# A nanobody against a Bacillus taeanensis lipoyl-binding domain

The target was a lipoyl-binding domain-containing protein from Bacillus taeanensis, possibly represented by just one domain.

Target sequence: MKQVIEALYSPCHGKVEEVYVKLGAYVYEWEKLFVIRTTEQIEEVSIGISGKISKLNIQKGDIVNPDMILAELEDDFVISGSD

Starting nanobody: QVQLQESGGGLVQAGGSLRLSCTYSGQISSRYIIGWFRQAPGKERETVATISLSRGRAQYADAVKGRFTISRDNAKDTVYLEMNSLKPEDTAVYYCASWRHVVSLNYPPNWGQGTQVTVSS

Predicted structure:
């Protein structure tokens, strides 16, 4: 079984207001992951691919920036077998 | 680097149709999401539609469901937005954007220059 791990970087500088996912959770495309409060607005961050959250590096209240990996995802698009 | 180029905007009467094109180039993979957002003067930017390049799965904002269709042509490296039953409220600059893994409306890593769509009553 081939696993592809994708790092999910912060899109912006800000403070984590909400974390909607837990370690081990399966997420589908467009599901909300995080809410980040920036100096300009509250930014909703969604997942663009489906898969299982294999690592979760943040919690509510954390300060984040674009260099930081917020979570890792096992991409089940590659898990689908002999393809 | 991913480059995006929009085209197809213009002036159209209410009830009319337009097709926008977004041609992409650079280091793009099947894991990219391509989509459209729009911004009218004095208003917040809003997502219009997105499509995954790998599976062709489309998502639409409620305001455009049933009227707009997003599609892809991977052979031409192009994503289309077919806009039907246009309303004056659809008047905006339409931007094509790409996202790799996470989607963030106000902080896309790549976007184009925009194309104006004006819908007259």

The site combined target strands (E6 to Y9, E43 to I47) with loop residues such as P11, E29, W30 and G48. Numbering is sequential along each chain, not by an antibody scheme. All structures were modeled and all binding outcomes predicted from them, not measured. Each step mutated the best design so far and was compared with it.

## CDR1 and CDR3 along the target's strands

Step 1 was R to H at position 31 in CDR1, where arginine formed salt bridges with target E6 and D75. Predicted binding was unchanged, and arginine stayed. Histidine found no lasting contact, but the nanobody shifted and CDR2 made new contacts, perhaps compensating.

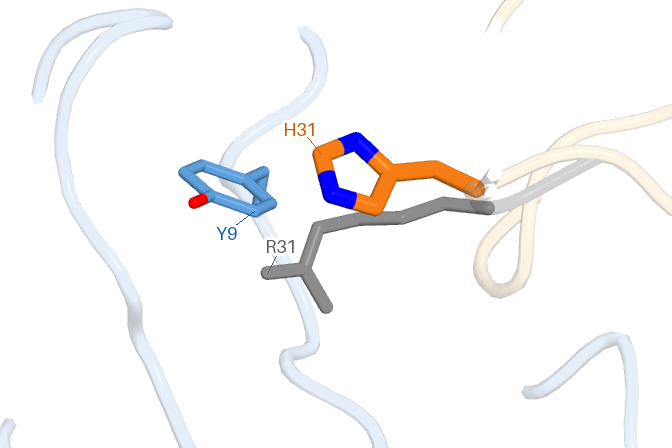
R to H at position 31 near target Y9, with the old binder overlaid on the new pose (old side chain gray, new orange, target blue). Here and below, any dashes link polar atoms that lie close in one sampled model; the text counts only contacts that most of the models share.

Step 2 changed V to I at position 102 in CDR3, which rested on target L8 and V45. The mutation was predicted to be neutral and was not kept. Isoleucine retained those contacts and reached target P11, so this hydrophobic patch apparently accepted either size.

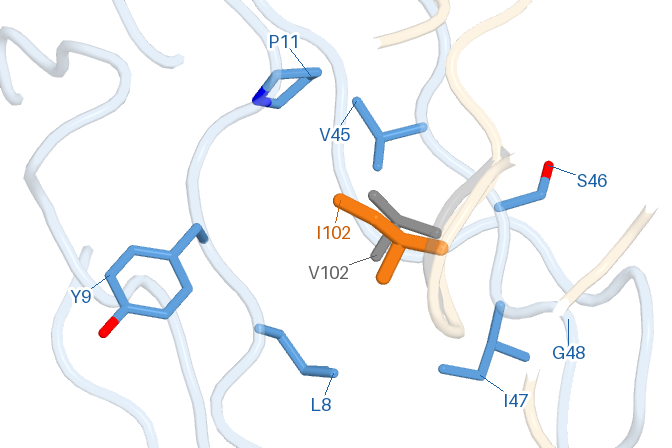
V to I at position 102, with target L8, P11 and V45.

In step 3, Y to L at position 107 replaced a CDR3 ring that lay against target P11, C12, T38 and E43 and hydrogen-bonded to T38, E40 and Q41. Predicted binding improved, and leucine was carried forward. It touched only target P11, and the pose shifted, bringing binder R31 onto target Y9. The gain may have come from this repositioning.

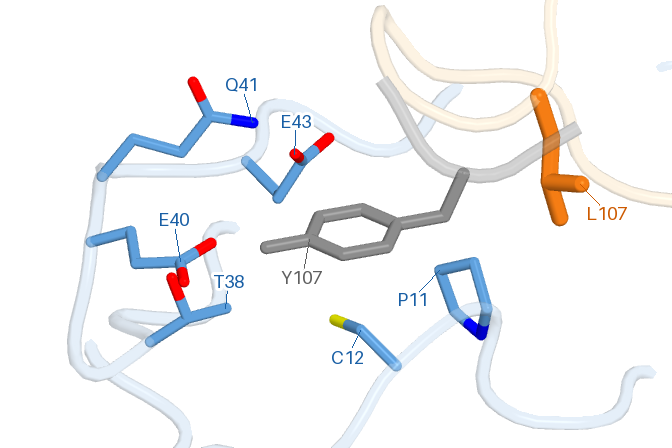
Y to L at position 107, with target P11, C12, T38 and E43.

Step 4 was W to F at position 99 in CDR3. Tryptophan leaned on target W30 and G48 and hydrogen-bonded to the G48 backbone. With predicted binding unchanged, it remained. Phenylalanine preserved the packing without the hydrogen bond, suggesting that the bond was dispensable.

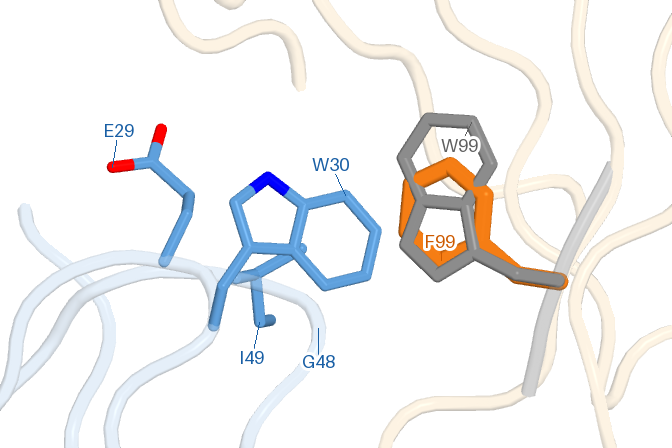
W to F at position 99, with target W30 and G48.

Step 5 changed S to I at position 104 in CDR3, whose serine hydrogen-bonded to target E43 and touched V45. This was predicted to destabilize the complex and was dropped. Isoleucine packed against target P11 and E43, but lacked a hydroxyl for the carboxylate, a likely cost.

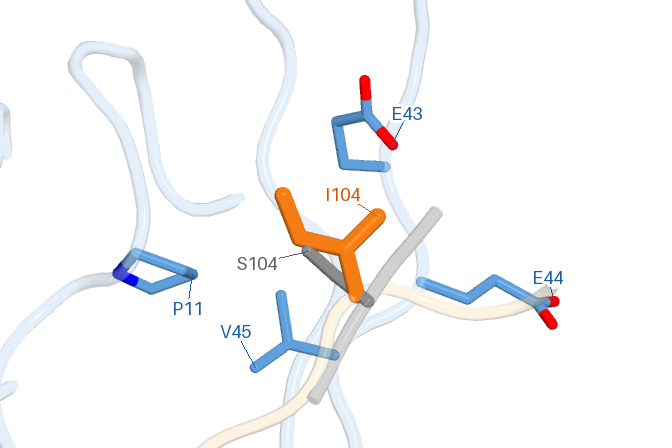
S to I at position 104, with target P11, E43 and V45.

Step 6, W to I at position 99, again replaced the ring lying on target W30 and G48. Predicted binding was sharply reduced, so tryptophan stayed. No reliable complex emerged. Since phenylalanine was tolerated, the position probably needed a broad aromatic face.

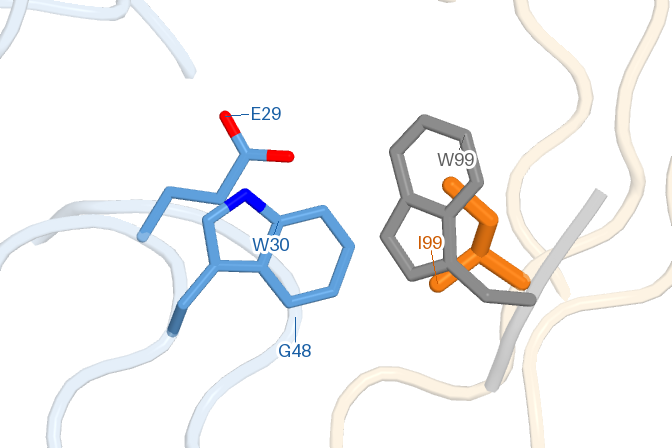
W to I at position 99, with target E29, W30 and G48.

## The flanking loops and the region around target E43

Step 7 was S to Y at position 52 in CDR2, where serine only grazed target E6. The mutation was predicted to be strongly deleterious and was discarded. The nanobody could not be placed with confidence, possibly because the ring had too little room.

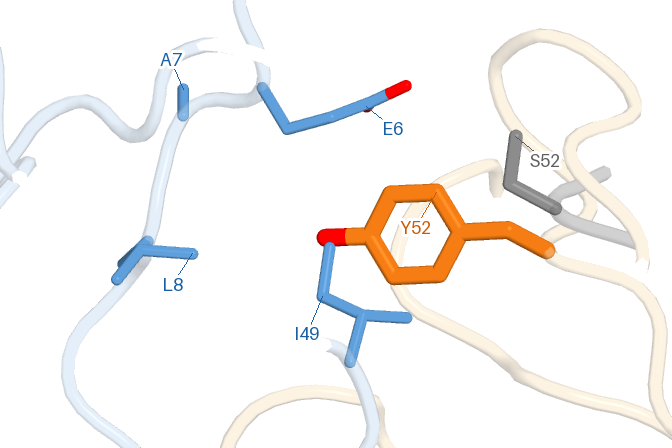
S to Y at position 52, with target E6, A7, L8 and I49.

In step 8, S to G at position 104 removed the side chain contacting target E43 and V45. Predicted binding was reduced, and serine was retained. Glycine merely brushed target E43 and E44. Like isoleucine, it offered no hydroxyl, again pointing to the value of a small polar group.

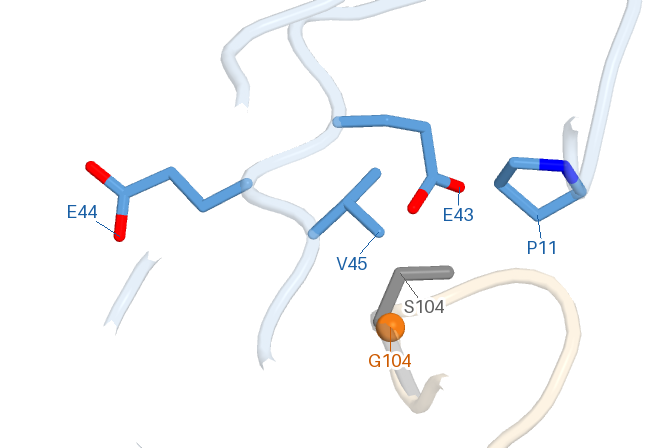
S to G at position 104, with target E43, E44 and V45.

Step 9 changed I to Y at position 33 in CDR1, then resting on target I49. It was predicted to destabilize the complex and was set aside. Tyrosine kept that contact, while binder S54 lost a hydrogen bond to target E6. The neutral step 4 had lost the same bond, leaving the cause unclear.

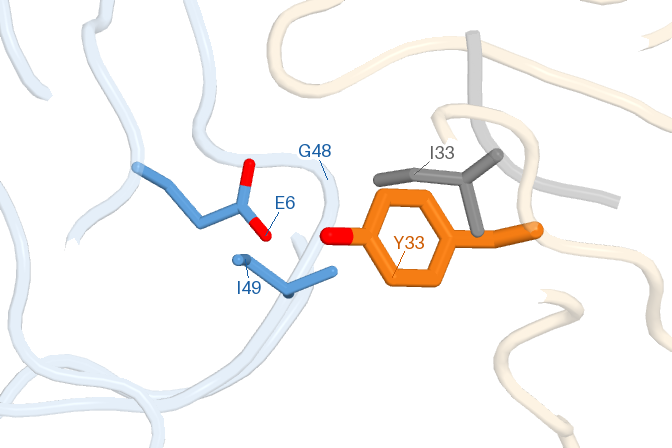
I to Y at position 33, with target E6, G48 and I49.

Step 10 was N to S at position 106 in CDR3, which bonded to target E43 through its backbone. Predicted to be beneficial, the mutation joined the best design so far. Serine kept that bond and added one from its side chain, probably because its short hydroxyl sat well against the same carboxylate.

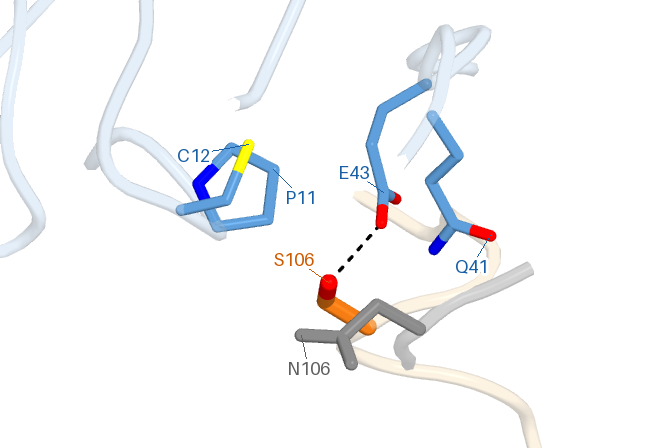
N to S at position 106, with target Q41 and E43.

## The CDR3 stretch from 101 to 107

Step 11 changed H to G at position 101. Histidine touched target E6 and I49, and its backbone paired with that of G48. Predicted binding fell steeply, and the mutation was rejected. The model gave no dependable pose; glycine may have both removed packing and loosened the backbone pairing.

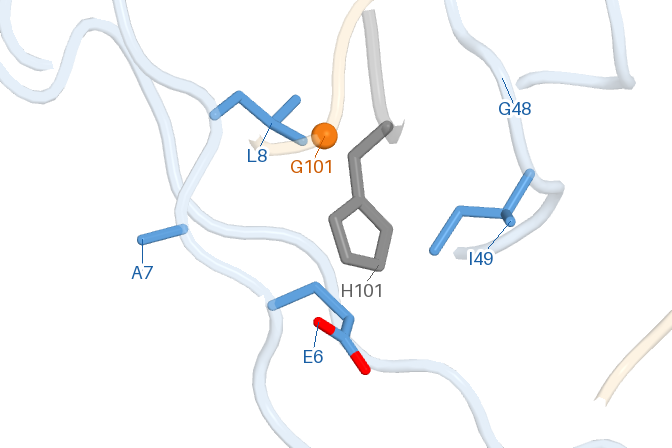
H to G at position 101, with target E6, G48 and I49.

In step 12, L to N at position 105 altered a residue whose backbone hydrogen-bonded to target E43. This was predicted to destabilize the complex greatly, so leucine stayed. Asparagine touched target E43 and bonded to the I42 backbone, while the pose moved and binder R31 and R57 lost contacts. Leucine may have helped shape the loop.

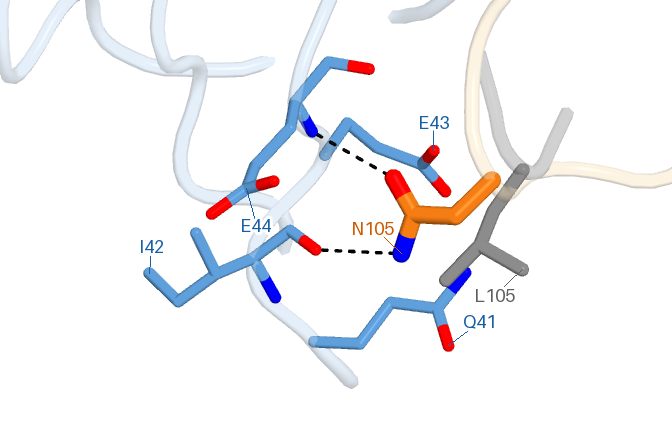
L to N at position 105, with target I42 and E43.

Step 13 was L to G at position 107, where leucine sat on target P11. Predicted binding was greatly reduced, and glycine was not adopted. No convincing pose was found. Leucine and tyrosine had both covered the proline, suggesting that a sizeable nonpolar surface was needed.

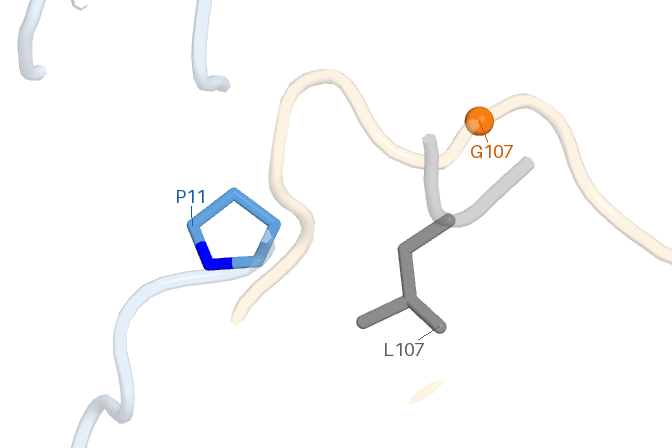
L to G at position 107 beside target P11, with the variant overlaid on the earlier design's pose.

## CDR2 near target E29, and CDR3 near E6 and E43

Step 14 changed T to E at position 50 in CDR2, which scarcely reached target E29. Predicted binding improved, and glutamate was kept. It lay close to the like charge of target E29, normally a repulsive arrangement, while binder V103 gained packing on target S46. These contacts did not readily explain the gain.

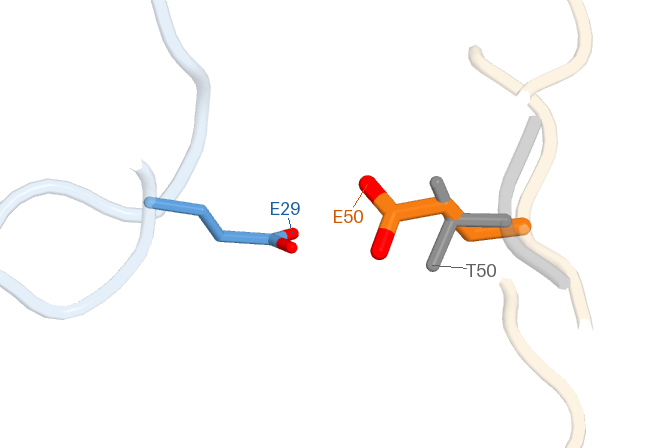
T to E at position 50, with target E29.

Step 15 combined CDR3 mutations: H to N at position 101, L to Y at position 107 and P to L at position 109. Histidine had contacted target E6, G48 and I49, leucine had touched P11, and proline had no consistent partner. Together they were predicted to stabilize the complex, and all were kept.

Binder N101 retained the pairing with target G48, touched L8 and hydrogen-bonded to E6 and the A7 backbone. Binder Y107 covered target P11, C12, T38 and E43, while L109 made no lasting contact. The pose shifted, restoring the salt bridge from binder R31 to target E6 and ending the close approach of binder E50 to target E29. Better anchoring along CDR3 was a plausible cause, but no single mutation could be credited.

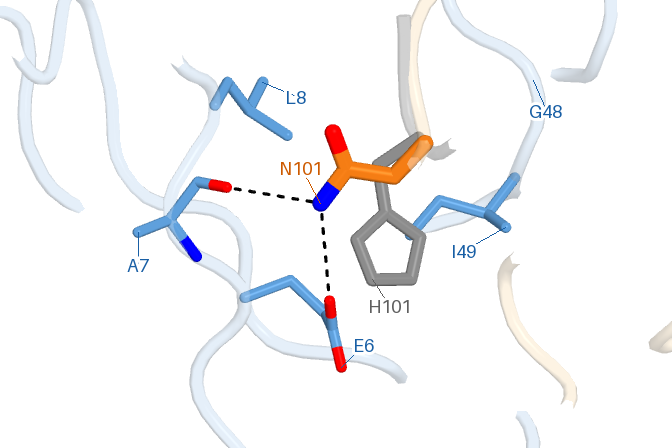
H to N at position 101, with target E6, A7, L8 and G48.

Step 16 tried L to N at position 105 in this new setting, where the leucine backbone still bonded to target E43. The mutation was predicted to be deleterious and was left out. Asparagine kept the bond and touched target E43, but binder Y107 lost contact with target T38. As in step 12, the effect seemed indirect, perhaps through loop shape.

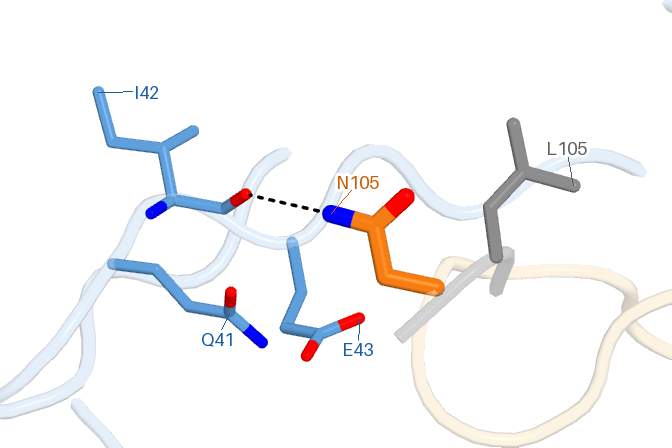
L to N at position 105, with target Q41, I42 and E43.

## The complete interface

The best design overall came from step 15, with a confidently modeled interface and predicted binding greatly improved over the start. It carried T to E at position 50, H to N at position 101, N to S at position 106 and P to L at position 109. Position 107 had returned to tyrosine.

Final nanobody: QVQLQESGGGLVQAGGSLRLSCTYSGQISSRYIIGWFRQAPGKERETVAEISLSRGRAQYADAVKGRFTISRDNAKDTVYLEMNSLKPEDTAVYYCASWRNVVSLSYPLNWGQGTQVTVSS

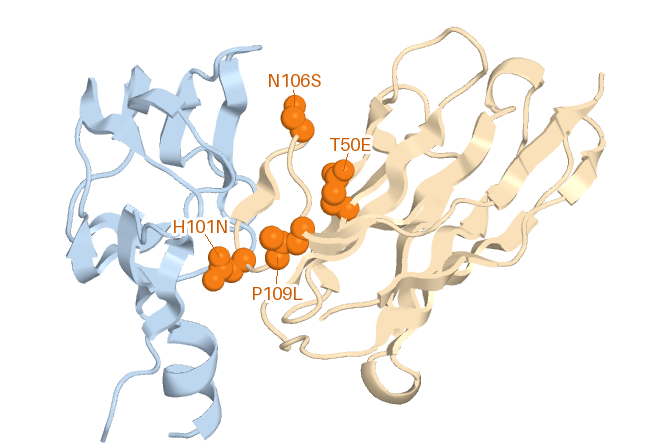
The final complex, with the target pale blue, the binder pale orange and side chains differing from the start as orange spheres.

The predictions favored an interface carried by CDR3, with the backbones of binder 101 and 103 paired to target G48 and S46, and those of 105 and 106 bonded to target E43. Preferred side chains were an aromatic at 99 near target W30, histidine or asparagine at 101 beside E6, valine or isoleucine at 102 on L8 and V45, serines at 104 and 106 by E43, leucine at 105, and leucine or tyrosine at 107 over P11. Glutamate at 50 was favored for unclear reasons, and the salt bridges of binder R31 appeared replaceable. The predictions argued against glycine at 101, 104 or 107, isoleucine at 99 or 104, asparagine at 105, and tyrosine at 33 or 52.